The binder covers a patch on an RpiB/LacA/LacB family sugar-phosphate isomerase where a loop and two helices meet. It is an 85-residue helical minibinder, and it lays its first helix across this mixed surface of nonpolar, polar and charged groups.

Target sequence: MTDSGIKVKKLGIGCDHLGLAMKNDLRDHLAAQGIEVVDLGVHDETPVDYPDMGSGLARELAAGAFERGILICGTGAGMAIAANKVPGVRAVCVTDPYTAERAIASNDAHVVTFGAQITGLSVARMLADIFIRNSFQGGRSAPKVAKLAALDEAR

Starting binder: MNFEQFDEASPLLVPVQLALYEAQRYLHDNENPSDKLKELARQMNAIVAEFKIIAMEGGPGYMEKLRKLAERVEALHEEFKKEAQ

At one end of the patch, binder residues Phe3 through Val14 meet the target's stretch from Gln117 to Val123. In the middle, the binder's Gln17 and Leu18 rest on Met126. At the other end, its Tyr21, Gln24, Arg25 and His28 face the target helix bearing Pro97, Tyr98, Glu101 and Arg102.

All structures and binding changes here are computational predictions rather than experimental observations. Each round substitutes one or two binder residues in the reference, meaning the best design so far.

## Round 1: position 52

Lys52→Leu, in the binder's second helix, underperforms in silico. The lysine only grazes the target's Thr95, and the leucine makes no lasting contact at all. A new contact between the binder's Phe6 and the target's Ile118 does not compensate. Such marginal changes leave the decline largely unexplained, and the starting design remains the reference.

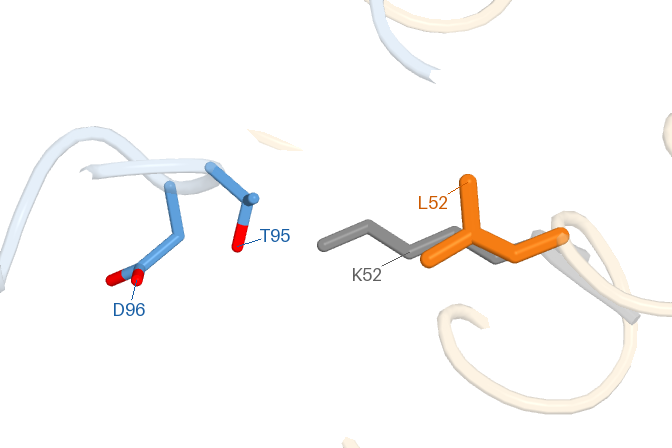
Lys52→Leu beside Thr95 and Asp96, with the old side chain in gray, the new one in orange and the target's residues in blue. In every panel, a dashed line is a polar contact in that particular model; a bond that most other predictions lack is treated as absent in the text.

## Round 2: position 24

With Gln24→Leu, computed binding goes down. Both side chains lie against the target's Tyr98, and Phe6 again picks up Ile118. Leucine might seem a natural partner for an aromatic ring, but tyrosine also has a polar hydroxyl, and this edge of the interface may suit an amide better than a hydrocarbon. Gln24 stays.

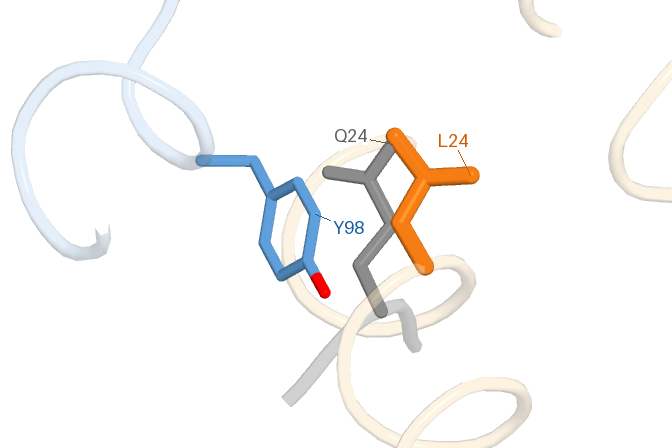
Gln24→Leu next to the target's Tyr98.

## Round 3: positions 7 and 24

Together, Asp7→Pro and Gln24→Glu are expected to reduce affinity. In the reference, Asp7 brushes the target's Gly120 and Leu121 while Gln24 rests on Tyr98. The variant cannot be placed reliably, so its contacts are unknown. Proline could disturb the first helix, and glutamate adds negative charge near the target helix carrying Glu101. Either could be responsible, and neither is kept.

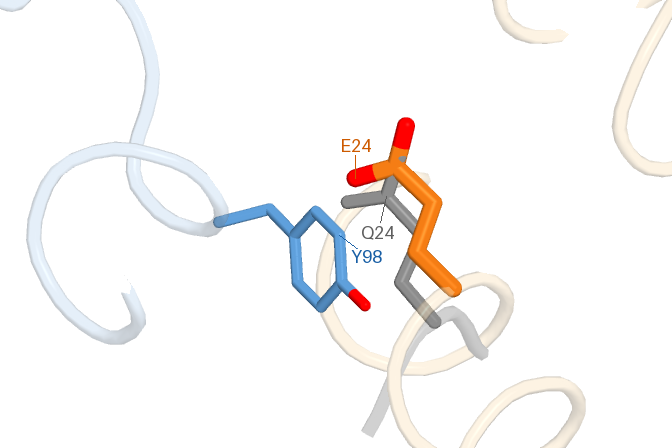
Gln24→Glu, one of the two substitutions, with the target's Tyr98.

## Round 4: position 24

Gln24→Met underperforms the reference in silico. Methionine preserves the contact with Tyr98, and Phe6 gains Ile118, but the binder's His28 loses its hydrogen bond to the target's Arg102. Two differently shaped nonpolar residues have now fallen short here, which suggests that glutamine's neutral, polar tip is useful. The reference is unchanged.

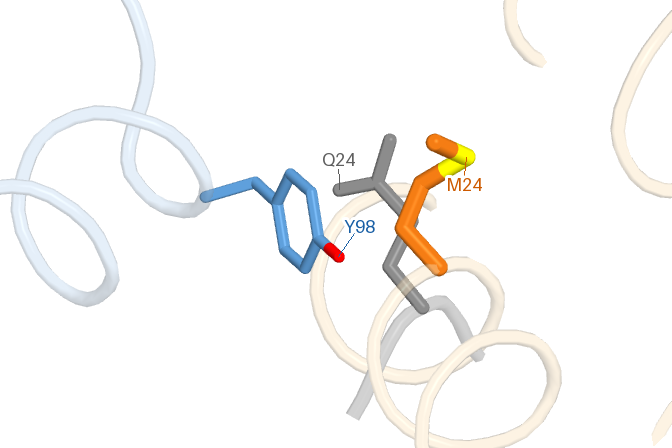
Gln24→Met against the target's Tyr98.

## Round 5: position 18

Computed binding goes up with Leu18→Gln. Like the leucine, the glutamine packs against the target's Met126, and farther along the helix Asp7 now settles against Leu121. The contacts give no clear cause. One possibility is that this position is partly exposed, so glutamine can touch methionine with its methylene groups while offering its amide to water. This variant becomes the reference.

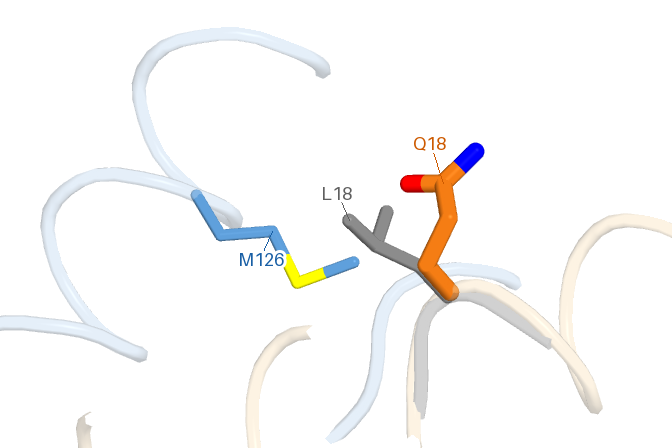
Leu18→Gln beside the target's Met126.

## Round 6: positions 21 and 24

Combining Tyr21→Gln with Gln24→Met is expected to reduce affinity sharply. Tyr21 has an unusually broad reach: it touches the target's Pro97, Tyr98, Glu101 and Ile130, and hydrogen-bonds to Glu101. Glutamine is unlikely to fill the same space, and no dependable binding arrangement emerges.

Met24 alone caused a milder decline in round 4, so losing the ring probably adds much of the damage, although that substitution is never tested by itself. Both are discarded.

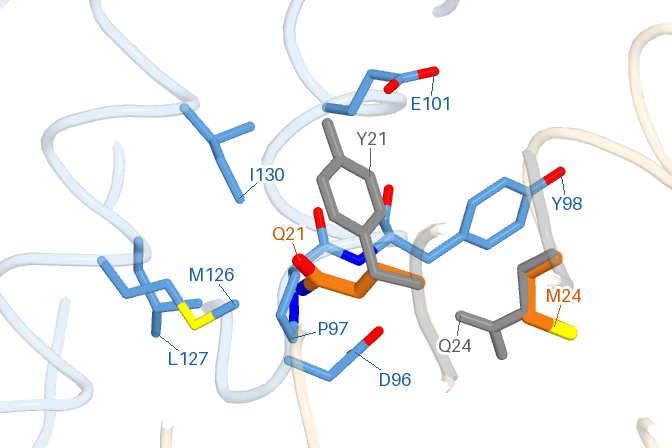
Tyr21→Gln and Gln24→Met laid onto the earlier design's pose, near target residues including Pro97, Tyr98, Glu101 and Ile130.

## Round 7: position 7

Asp7→Glu leaves computed binding about level. In the current reference, the aspartate touches the target's Leu121 and hydrogen-bonds to its backbone. Glutamate keeps that bond and shifts its packing to Gly120. Either length of acidic side chain apparently serves, so Asp7 stays.

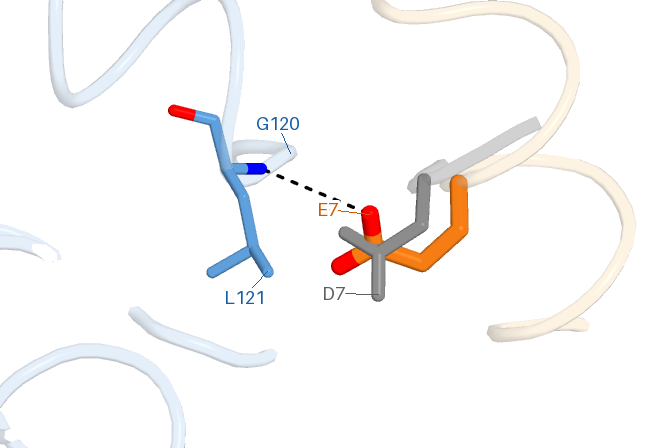
Asp7→Glu near the target's Gly120 and Leu121.

## Round 8: position 25

After Arg25→Asn, computed binding goes down steeply. The arginine lies against the target's Glu101 and forms a salt bridge with it. Asparagine is much shorter and uncharged, and the variant's position on the target becomes uncertain. The likely lesson is that this site needs both reach and positive charge. Arg25 is retained.

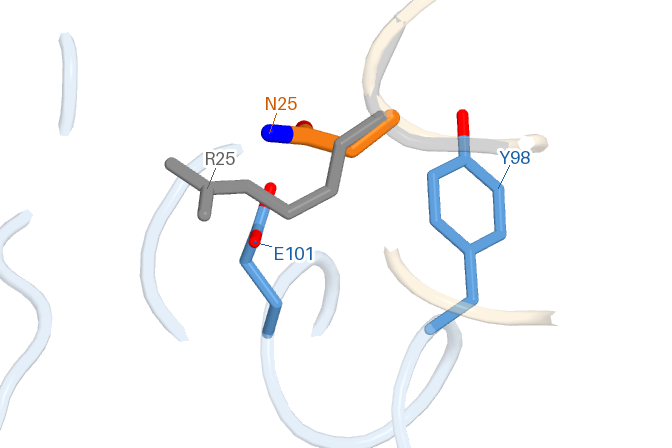
Arg25→Asn laid onto the earlier design's pose, with the target's Tyr98 and Glu101.

## Round 9: position 10

Ser10→Met underperforms in silico by a wide margin. The serine nestles against the target's Gly120 and Ser122 and hydrogen-bonds to the backbone of Ser122 and Val123, where a loop turns into a helix. With methionine, no trustworthy pose is found. A long, nonpolar side chain probably crowds this spot while leaving the backbone without a good partner. The reference keeps its serine.

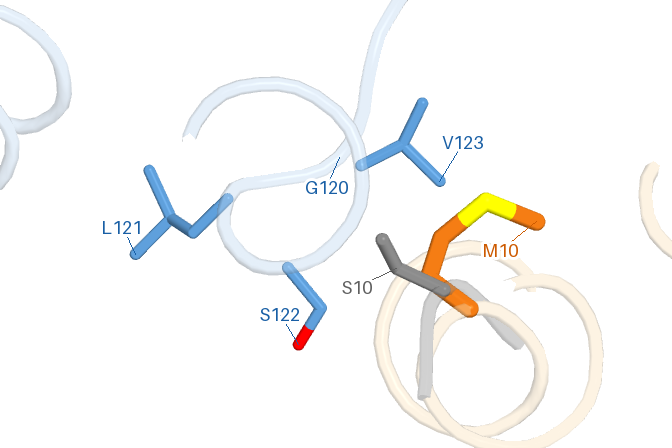
Ser10→Met at the target's Gly120, Leu121, Ser122 and Val123.

## Round 10: positions 10 and 13

The pair Ser10→Gly and Leu13→Ile is expected to reduce affinity. Glycine loses the serine's hydrogen bonds and only skims the target's Ser122, while isoleucine maintains the contact with Val123. Nearby, the binder's Pro11 comes away from Ser122, Val14 comes away from Val123, and Phe6 trades Gln117 for Gly120.

The missing bonds are a plausible cause, but both new residues also favor helices less than those they replace, and their effects cannot be separated. Neither is carried forward.

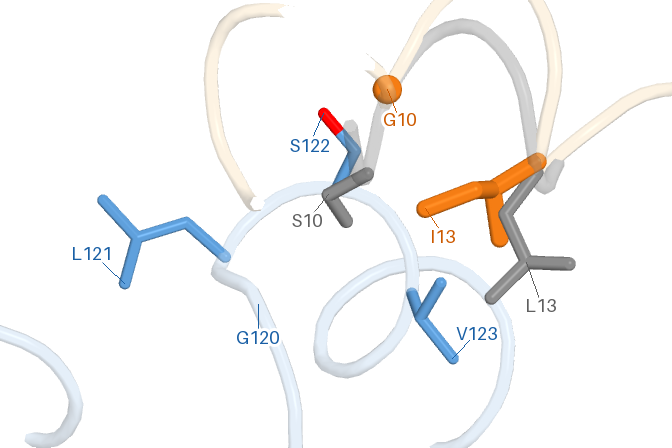
Ser10→Gly and Leu13→Ile facing the target's Gly120 through Val123.

## Round 11: position 10

Ser10→Asp outperforms the reference in silico. Aspartate keeps the serine's packing and backbone hydrogen bonds, then adds bonds to the backbone of the target's Leu121 and to the side chain of Ser122. The gain comes even though Asp7 no longer packs on Leu121, nor Pro11 on Ser122.

The first turn of a helix exposes backbone NH groups and carries a partial positive charge. A short carboxylate can cap such a turn by accepting several hydrogen bonds at once, which likely explains the result. Asp10 joins Gln18 in the new reference.

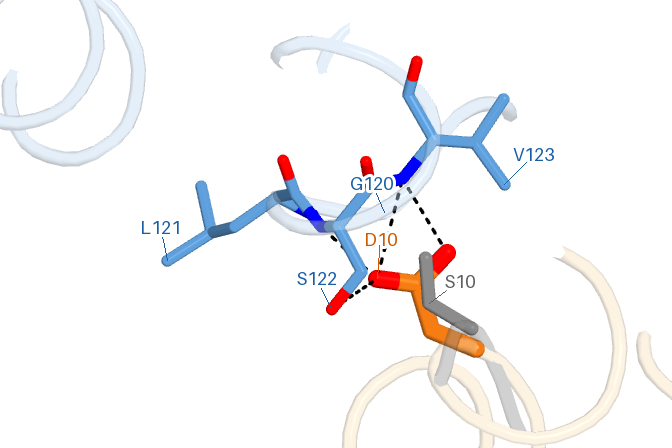
Ser10→Asp beside the target's Gly120, Leu121, Ser122 and Val123.

## Round 12: positions 17 and 28

Computed binding goes down when Gln17→Glu is paired with His28→Trp. Glutamate still touches the target's Pro97 and Met126, but places a charge between two nonpolar partners. Tryptophan still lies against Tyr98 and Arg102, but lacks the histidine's hydrogen bond to Arg102. Either change could be costly, and the reference takes neither.

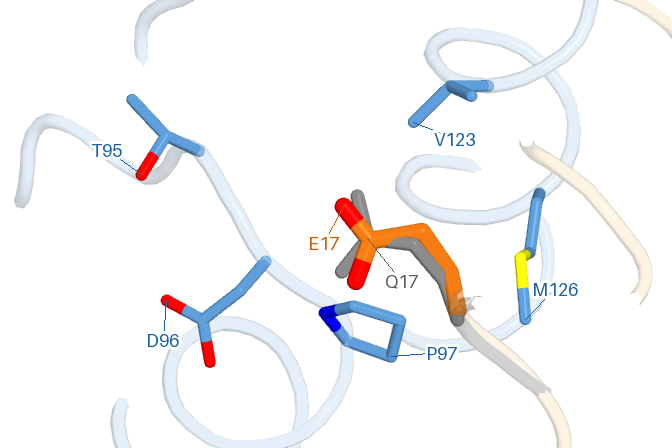
Gln17→Glu among target residues including Asp96, Pro97, Val123 and Met126.

## Round 13: position 62

Tyr62→Arg is expected to leave affinity essentially unchanged. This position lies in the binder's third helix, and neither residue makes steady contact with the target. Phe3 loses its contact with the target's Gln117, apparently at little cost. Tyr62 stays.

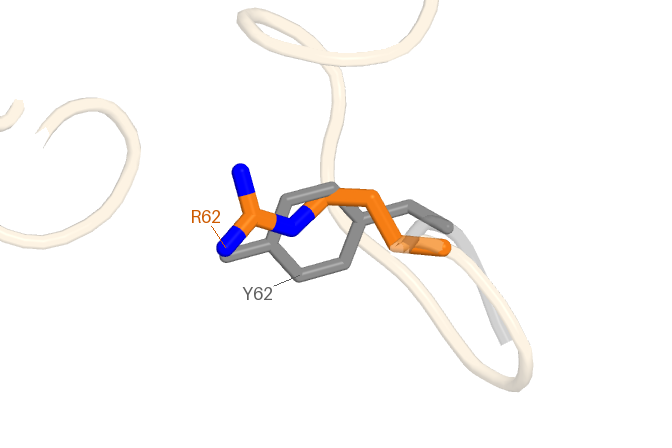
Tyr62→Arg, with no target residue close enough to be drawn.

## Round 14: positions 3 and 25

Phe3→Leu with Arg25→Lys performs on a par with the reference in silico. Where phenylalanine rests on the target's Gln117, leucine only grazes Ala116 and Gln117. Lysine preserves the packing and salt bridge with Glu101, though His28 loses its hydrogen bond to Arg102. Set beside round 8, this suggests that either long, positive side chain can serve at position 25. The reference stands.

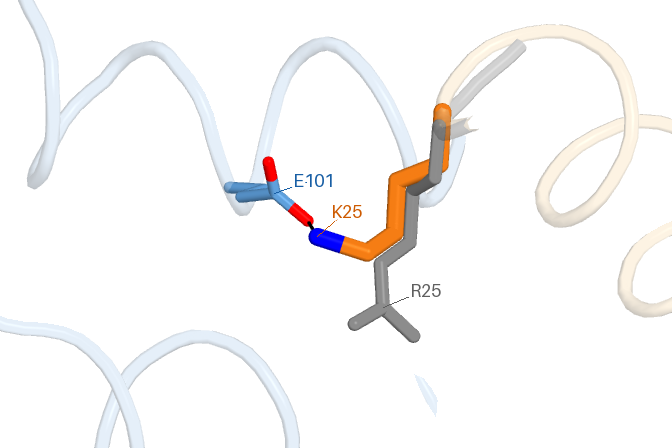
Arg25→Lys, one of the two substitutions, opposite the target's Glu101.

## Round 15: positions 10 and 14

With Asp10→Leu and Val14→Ser, computed binding goes down drastically. Leucine cannot supply the aspartate's hydrogen bonds to the target's Leu121, Ser122 and Val123, and serine offers less nonpolar surface than the valine that rests on Ser122 and Val123. The variant has no reliable placement. The result echoes methionine at position 10, though Ser14 may share the blame. Both substitutions are dropped.

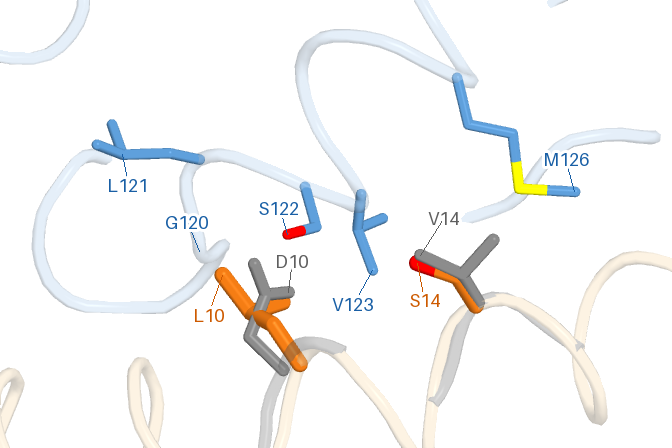
Asp10→Leu and Val14→Ser laid onto the earlier design's pose, with the target's Gly120 through Val123 and Met126.

## Round 16: position 3

On its own, Phe3→Leu barely moves computed binding. The phenylalanine's contact with the target's Gln117 disappears and nothing steady replaces it, so this end of the helix seems to contribute little. The result also makes it unlikely that Leu3 masked a large effect of Lys25 in round 14. Phe3 remains.

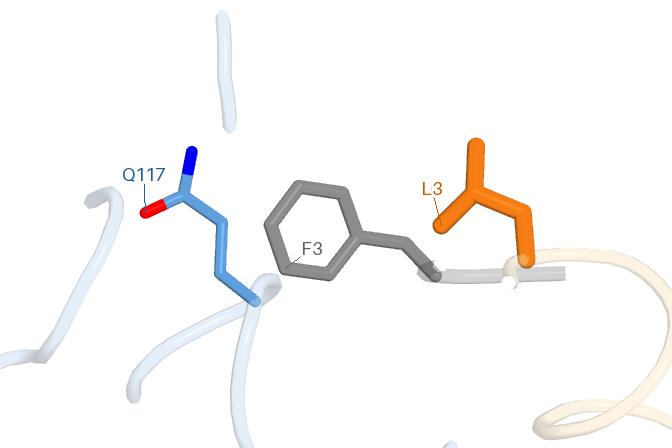
Phe3→Leu near the target's Gln117.

## Round 17: positions 11 and 17

Pro11→Gln together with Gln17→Leu is expected to enhance affinity. Position 11 only brushes the target's Ser122, before and after. Leu17 keeps the contacts with Pro97 and Met126 and adds Val123, giving it three nonpolar partners. Meanwhile, Phe3 loses Gln117 and Phe6 loses Ile118.

Better hydrophobic packing is a reasonable explanation, but removing a proline may also steady the binder's helix, so the credit belongs to the pair. Both enter the reference.

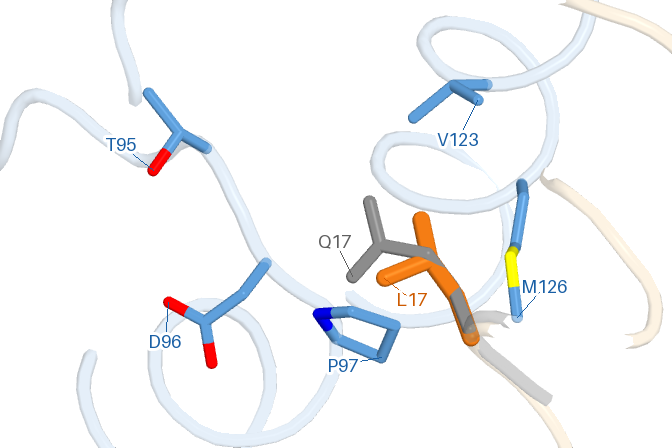
Gln17→Leu, one of the two substitutions, among target residues including Pro97, Val123 and Met126.

## Round 18: position 31

Computed binding holds roughly steady with Glu31→Asp. The residue sits in the loop after the binder's first helix and has no persistent target contact in either form. Shortening it while keeping its charge offers no evident advantage, and Glu31 stays.

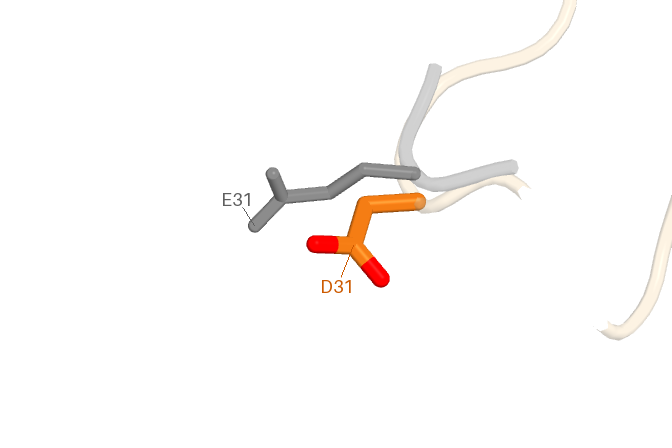
Glu31→Asp, with no target residue near enough to appear.

## The resulting design

The best design overall is the reference from round 17, which carries Ser10→Asp, Pro11→Gln, Gln17→Leu and Leu18→Gln, all in the first helix. It far outperforms the starting binder in silico, and its interface is predicted with confidence.

Final binder: MNFEQFDEADQLLVPVLQALYEAQRYLHDNENPSDKLKELARQMNAIVAEFKIIAMEGGPGYMEKLRKLAERVEALHEEFKKEAQ

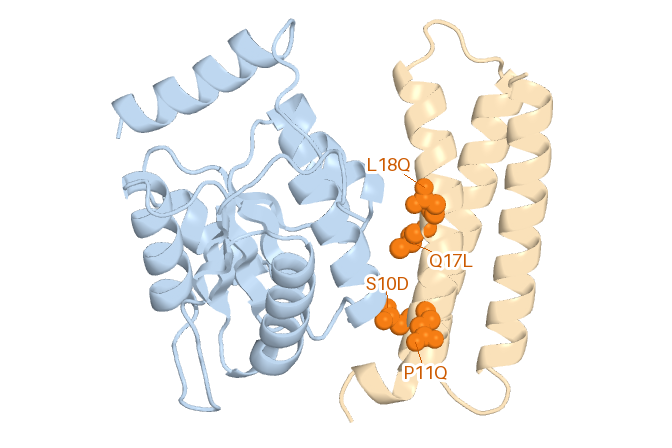
The whole final complex, with the target in pale blue, the binder in pale orange and the side chains that differ from the start as orange spheres.

## What this target wants from a binder

The predictions favor a helix with polar attachments at both ends and nonpolar packing between them. At binder position 10, they favor a short hydrogen-bond acceptor to cap the target's Leu121–Val123 turn, with aspartate ahead of serine. Variants carrying a bulky nonpolar residue or glycine there lose computed binding.

In the middle, the binder's Leu13, Val14 and Leu17 cover the surface formed by the target's Pro97, Val123 and Met126. The support for Leu17 is shared with Gln11, which replaces a helical proline. More hydrophobicity does not always help, since glutamine is preferred to leucine at position 18, and to both leucine and methionine at position 24.

At the far end, the predictions favor keeping Tyr21, which spans the target's two helices and hydrogen-bonds to Glu101, along with arginine or lysine at position 25 to pair with that same glutamate. His28 adds a hydrogen bond to Arg102, though its value is not isolated. The substitutions tried at positions 3, 31 and 62 make little difference. The changes most worth avoiding are those that strip away the cap at position 10, the aromatic ring at 21 or the long, positive side chain at 25.